The target is an MPN domain-containing protein, and the binder was a nanobody of 116 residues.

Target sequence: MELKLLKVTEPSFRSKIDGPSSVMQMMEEEAKADRECFWVLHLNTAHKVIEKELVSMGIMDQSLIHPREVFRKAVMLGTSAIITVHNHPSGALEPSKEDWKTWTRLREAGSILGINVIDNIIITPEGHYWSEKYLIL

Starting nanobody: QVQLQESGGGLVQPGGSLRLSCAASGDTSDIVYMGWYRQSPGKQRELVATINKEGYTNHVYSVKGRFTISRENAKNAWYLQMNSLKPEDTGVYYCHAFLEDGDESWGQGTQVTVSS

Computed backbone of the complex, before any changes:
């Protein structure tokens, strides 16, 4: 697994996010990665980011983005909710069919486990984003 | 299966406005999000805007502030209000529906031409 790593672990801010624009701002460098990467933002009950987890680098690997792996970490961290974020190096803004399948699997698992996926966000090198829910927190 | 029918395209001067309409028929209960794409001469089809069931919208940067996607649930219809039109907005505009199973449905396209 080879990556151009930008910034993988940065819980130092414990930033409270208020919507997809603040997520894009927090992840400006990640948006510039030269291949697709998938992150999970782990949130506490106050909607502060307690962990930014890099889950996959390169082609969206369903074995790495599997609900078992994502929610194992979420349970260990005491995560209340998650936001998924991935980049499109091409600058394409909309989700692909594969993106949608991944989001659906995680949302279903989160619903069962009581750890909701509250938004799914695509970020691009130009600093643009696509948000499934455009959730304002 | 969902069928989509566009209307509202045409010729307009720079700075002008057009409103595109898309009517959906068939089994519309599975639509996850609806949208508009466009294809300019010599270019690939590109996203313009999306709107989901809850009314959340996303617009590409080049049209933000000028175009507004909206919908009318009672009519299974969505719209693209295009203001401050520029020559670079010229192209064929397609309405689009993305379904829960990952399938997509497309309209036939409507021509928008912005020229003096």
């Amino acid at each position: 697994m080879e990556l151009k790593l930008l910034k993988v672990t940065e819980p130092s801010f414990r930033s409270k996010i208020d919507g997809p624009s603040s997520v894009m701002q927090m992840m400006e460098e990640e948006a510039k990665a030269d291949r697709e990467c998938f992150w999970v933002l782990h949130l506490n009950t106050a909607h502060k980011v307690i962990e930014k987890e890099l889950v996959s680098m390169g082609i969206m690997d369903q074995s790495l983005i599997h609900p078992r792996e994502v929610f194992r970490k979420a349970v260990m961290l005491g995560t209340s909710a998650i936001i998924t974020v991935h980049n499109h190096p091409s600058g394409a803004l909309e989700p692909s069919k594969e993106d949608w399948k991944t989001w659906t699997r995680l949302r279903e698992a989160g619903s069962i486990l009581g750890i909701n996926v509250i938004d799914n966000i695509i970020i691009t090198p130009e600093g643009h984003y696509w948000s499934e829910k455009y959730l304002i927190l | 299966q969902v069928q989509l029918q566009e209307s509202g395209g045409g010729l307009v001067q720079p700075g002008g406005s057009l409103r595109l309409s898309c009517a959906a028929s068939g089994d519309t209960s599975d639509i996850v999000y609806m949208g508009w794409y466009r294809q300019s001469p010599g270019k690939q089809r590109e996203l313009v805007a999306t709107i989901n069931k809850e009314g959340y919208t996303n617009h590409v940067y080049s049209v933000k502030g000028r175009f507004t996607i909206s919908r009318e649930n009672a009519k299974n219809a969505w719209y693209l209000q295009m203001n401050s039109l520029k020559p670079e907005d010229t192209g064929v505009y397609y309405c689009h529906a993305f379904l829960e199973d990952g399938d997509e449905s497309w309209g036939q396209g409507t021509q928008v031409t912005v020229s003096s």

The site comprised a helical face (K97, W100, K101, T104), a strand (H128 to S131) and loop residues L93 to P95 and E132 to Y134. Numbering is sequential along each chain, with no antibody scheme. Every structure and binding outcome here was computed, and none was measured. Each step altered the parent sequence, the best design up to that point.

The first step made three nanobody swaps: Y to D at position 56, F to L at 98 and D to E at 103. In CDR2, Y56 had rested on target K133 and Y134; in CDR3, F98 had lain against target W100 and D103 had formed a salt bridge with K97. Predicted affinity fell sharply. No reliable pose emerged, and the swaps could not be judged separately.

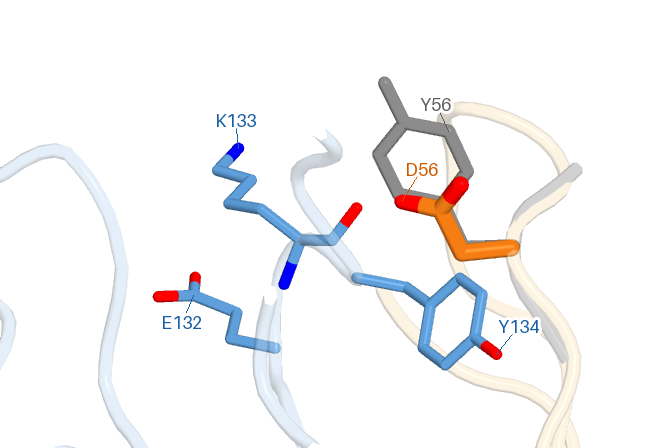
Y to D at 56, overlaid on the parent's pose near K133 and Y134, with the old side chain gray, the new orange and target residues blue. Dashes in these pictures mark polar contacts in a single prediction; a bond that most other predictions lack is treated as absent in the text.

Next came V to P at position 32, N to V at 58 and G to E at 102. CDR1's V32 had touched target W100, N58 had met W130 and hydrogen-bonded to the S131 backbone, and G102 had grazed K97. By the model, this variant was far less likely to bind. Its placement was uncertain, though valine's inability to make that hydrogen bond may have contributed.

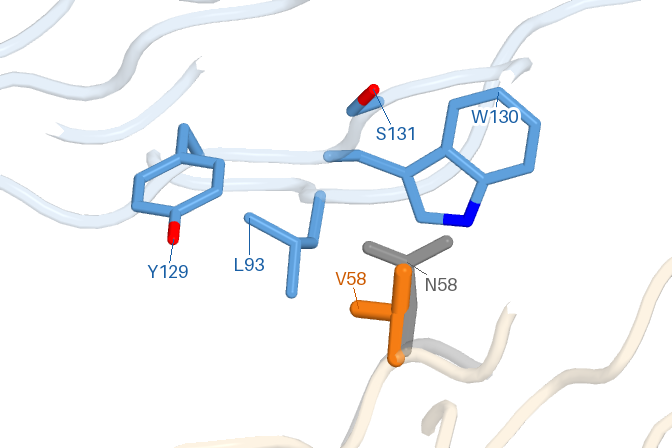
N to V at 58, overlaid on the parent's pose beside target W130 and S131.

Step three paired Y to L at position 56, against target K133 and Y134, with D to E at 101, which had only brushed K97. The predicted effect was negative. Without a dependable pose, the cause stayed unclear.

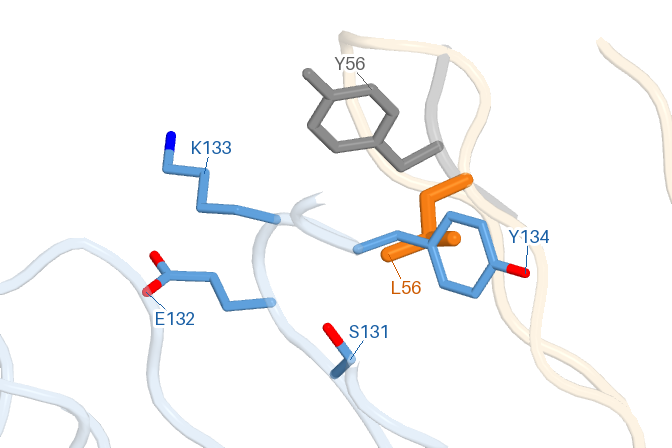
Y to L at 56, with target S131 through Y134.

Step four combined D to T at position 30, which had no lasting target contact, with N to Q at 58, the partner of target W130 and S131. Predicted affinity was lower. Glutamine retains the amide, but the model could not place this variant, and either swap might have been responsible.

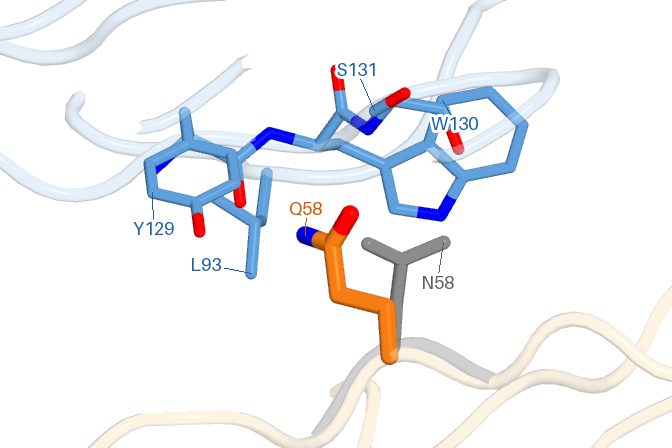
N to Q at 58, overlaid on the parent's pose near target W130 and S131.

Y to H at position 56 was then tried alone, replacing the ring that lay on target K133 and Y134. Predicted affinity rose, and this became the parent sequence. H56 still touched K133 and now hydrogen-bonded to both the backbone and side chain of S131. A compact ring with polar nitrogens probably suited this exposed end of the strand.

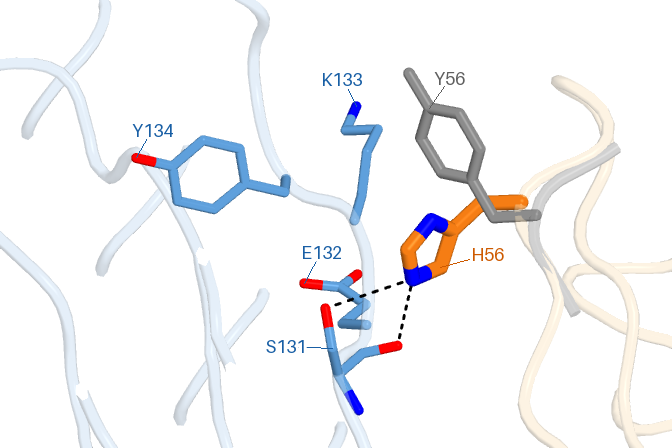
Y to H at 56, beside target S131 and K133.

Step six revisited F to L at position 98 and D to E at 103. In this parent, F98 lay against target K97 and W100, while D103 scarcely reached K97. The predicted effect was strongly negative. No trustworthy pose resulted, so the pair was damaging even without the aspartate at 56.

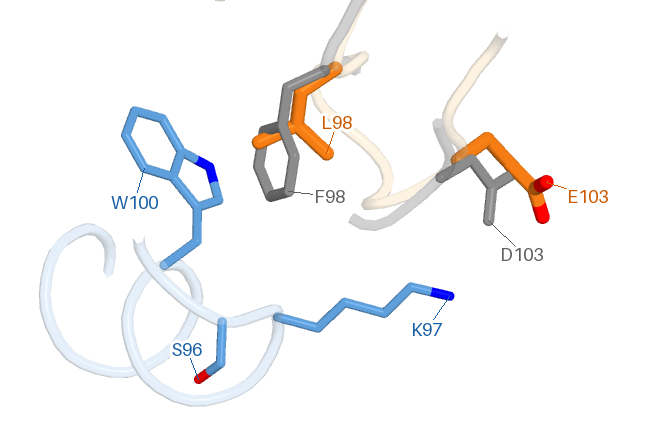
F to L at 98 and D to E at 103, overlaid on the parent's pose near target K97 and W100.

Step seven took N to M at position 52 and N to Q at 58, where the asparagines had hydrogen-bonded to the backbones of target E132 and S131, respectively. The model found this design more likely to bind, and both swaps were carried forward. M52 settled against W130, Q58 preserved its predecessor's contacts, and H56 gained Y134 while no longer packing against S131. Methionine's flexible, nonpolar chain plausibly suited the tryptophan, although neither swap was isolated.

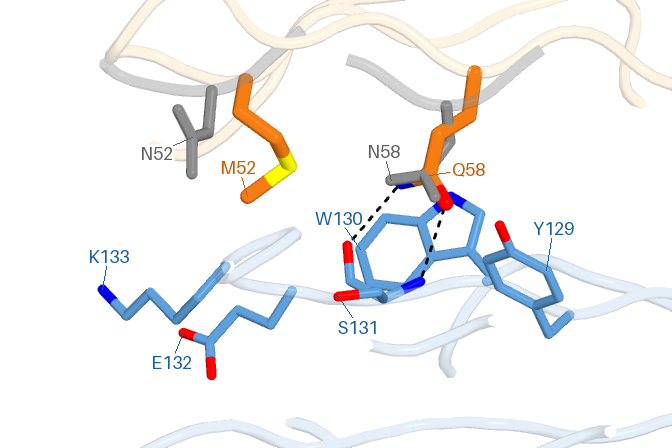
N to M at 52 and N to Q at 58, along target Y129 through K133.

At position 50 in CDR2, T to M replaced a threonine hydrogen-bonded to target W130. Predicted affinity dropped steeply. M50 touched E94 and W130 without that bond. H56 and Q58 both lost their bonds to the S131 backbone, and Q58 bonded to the Y129 backbone and Y134 instead. The longer chain may have pushed CDR2 out of register.

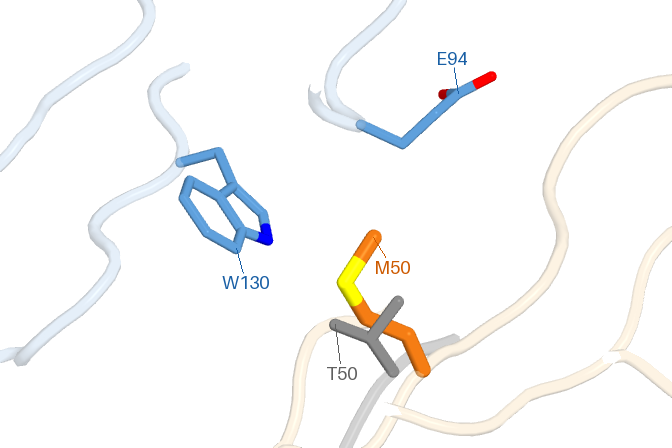
T to M at 50, with target E94 and W130.

Q to V at position 58 changed the residue lying on target W130 and bonded to the S131 backbone. Predicted affinity fell. V58 still touched W130 and M52 picked up E132, but the S131 bond disappeared, as did T50's bond to W130. Nonpolar contact alone apparently could not replace the amide.

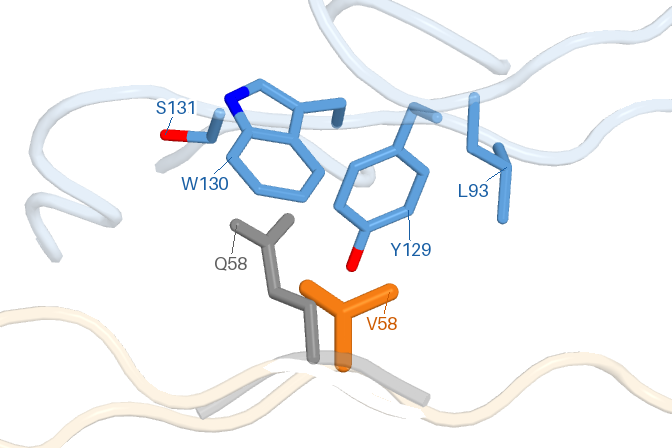
Q to V at 58, near target W130 and S131.

Step ten made H to F at position 56, F to Y at 98 and G to Y at 102. H56 had engaged the target's S131 backbone and Y134, F98 had contacted K97 and W100, and G102 had skimmed K97. The variant was much less likely to bind, by the model. It had no credible pose; the loss of histidine's hydrogen bond or crowding in CDR3 might explain it.

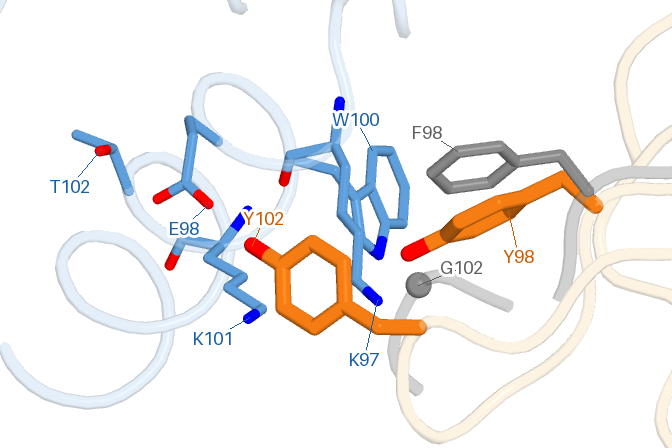
F to Y at 98 and G to Y at 102, overlaid on the parent's pose by target K97, W100 and K101.

Step eleven made V to I at position 32, F to I at 98 and G to L at 102. V32 and F98 had shared target W100, with F98 also on K97 and G102 just reaching that lysine. Predicted affinity was higher, and all three entered the parent sequence. Both isoleucines contacted W100, as Y33 now did too. L102 lay against W100 and K101, and its backbone hydrogen-bonded to K97. Together the aliphatic chains probably enclosed the tryptophan better.

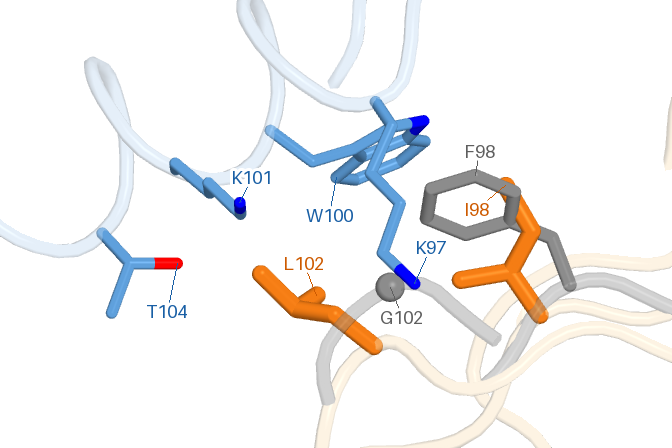
F to I at 98 and G to L at 102, facing target K97, W100 and K101.

Then came Y to D at position 33 and I to L at 98. Y33 had spanned target P95, W100 and W130, and I98 had touched W100. Predicted affinity was far lower. The nanobody adopted a different pose, with D33 forming a salt bridge to K133, L98 touching I118, and both meeting L135. Removing the ring between the two tryptophans may have undone the original arrangement.

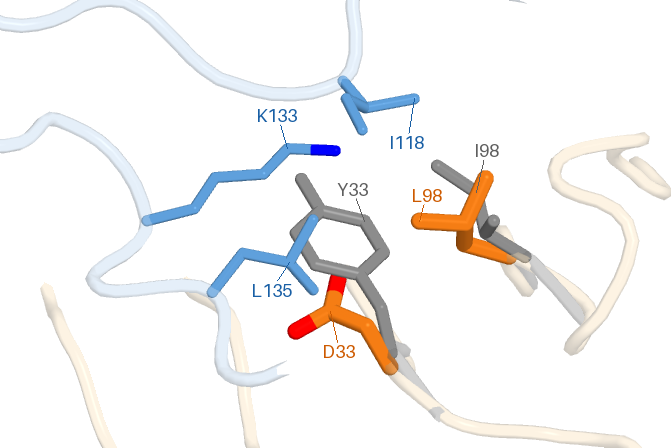
Y to D at 33 and I to L at 98 near target I118, K133 and L135, with the old binder overlaid on the new pose.

Step thirteen joined T to G at position 50 with H to N at 56. T50 had touched and hydrogen-bonded to target W130; H56 by now bonded to the E132 backbone and rested on K133 and Y134. A large fall in predicted affinity followed. N56 reproduced histidine's contacts, whereas G50 made no stable ones. M52 gained E132, but Y33 lost P95 and L47 lost L93. The missing threonine seemed the likelier cause.

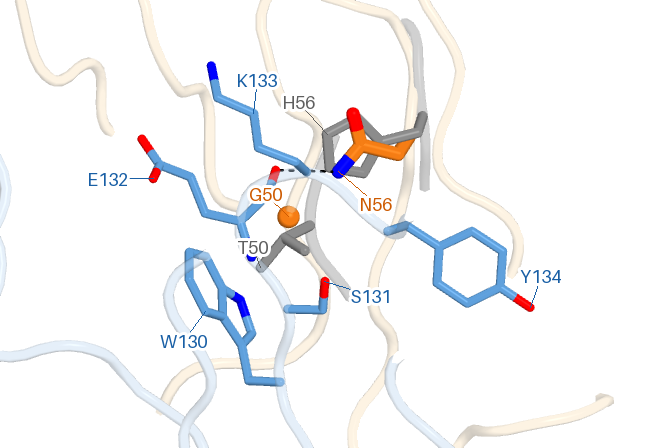
T to G at 50 and H to N at 56, with target W130 through Y134.

Y to Q at position 33, the contact for target P95, W100 and W130, was tested with D to E at 103, which no longer had a consistent partner. The predicted effect was heavily negative. No pose was convincing. Loss of the ring could account for this, but E103 had also appeared in two earlier setbacks.

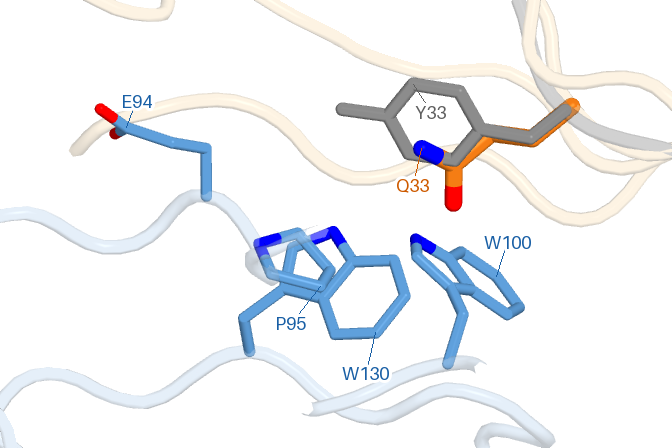
Y to Q at 33, overlaid on the parent's pose among target P95, W100 and W130.

M to Y at position 52 replaced a chain now touching both target W100 and W130. By the model, binding became far less likely. The nanobody could not be placed with confidence; perhaps a rigid ring did not fit where methionine could bend.

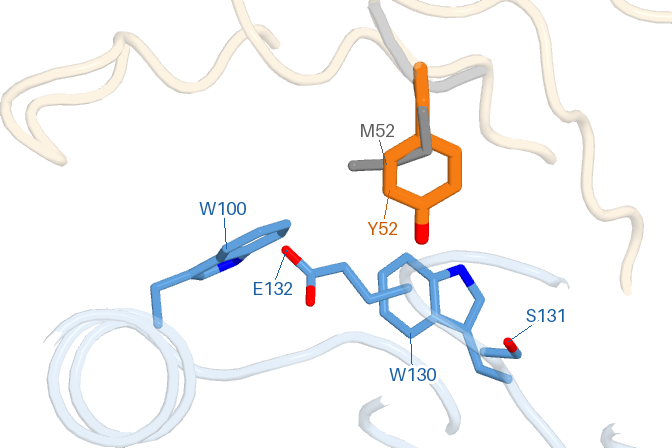
M to Y at 52, overlaid on the parent's pose by target W100 and W130.

Step sixteen made I to L at position 32, Y to W at 33 and L to F at 102. All three had touched target W100, with Y33 also on P95 and W130, and L102 on K97 and K101. Predicted affinity fell a long way. Added bulk may have crowded W100, though there was no reliable pose to check.

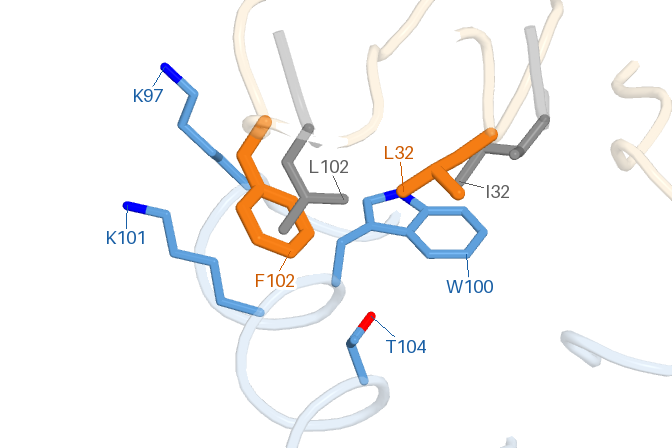
I to L at 32 and L to F at 102, near target K97, W100 and K101.

The best design was that of step eleven, carrying I32, M52, H56, Q58, I98 and L102. Its predicted affinity was far higher than the starting nanobody's, and its modelled interface was moderately confident.

Final sequence: QVQLQESGGGLVQPGGSLRLSCAASGDTSDIIYMGWYRQSPGKQRELVATIMKEGHTQHVYSVKGRFTISRENAKNAWYLQMNSLKPEDTGVYYCHAILEDLDESWGQGTQVTVSS

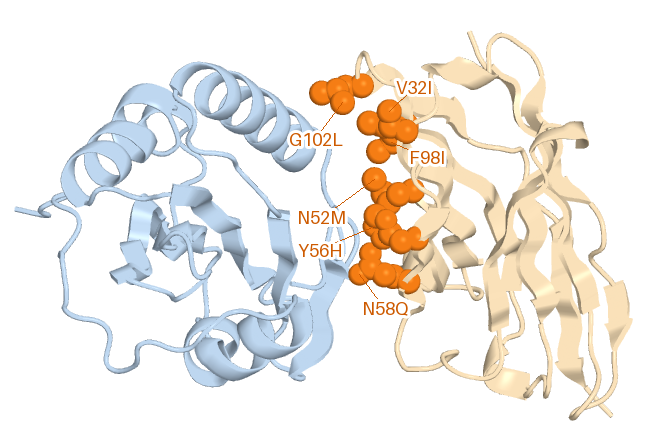
The final complex, with the target pale blue, the nanobody pale orange and the changed side chains as orange spheres.

For this target, the predictions favor close nonpolar packing around W100 and W130, with hydrogen bonds along the adjoining backbone. Target W100 suited aliphatic chains at binder positions 32, 98 and 102, while Y33 and a flexible M52 bridged both tryptophans. Target W130 favored a small hydrogen-bonding residue at 50, and S131 through Y134 suited an amide at 58 and histidine at 56. At the edges, binder E54 paired with K133, and framework Y37, L47 and Y61 covered L93, E94 and H128, though none of these was varied.

The single swaps argue against methionine at 50, tyrosine at 52 and valine at 58. Replacing Y33, adding aromatic bulk at 102, or introducing L98 or E103 also looked unfavorable, but only in combination with other swaps, so those cautions are less certain.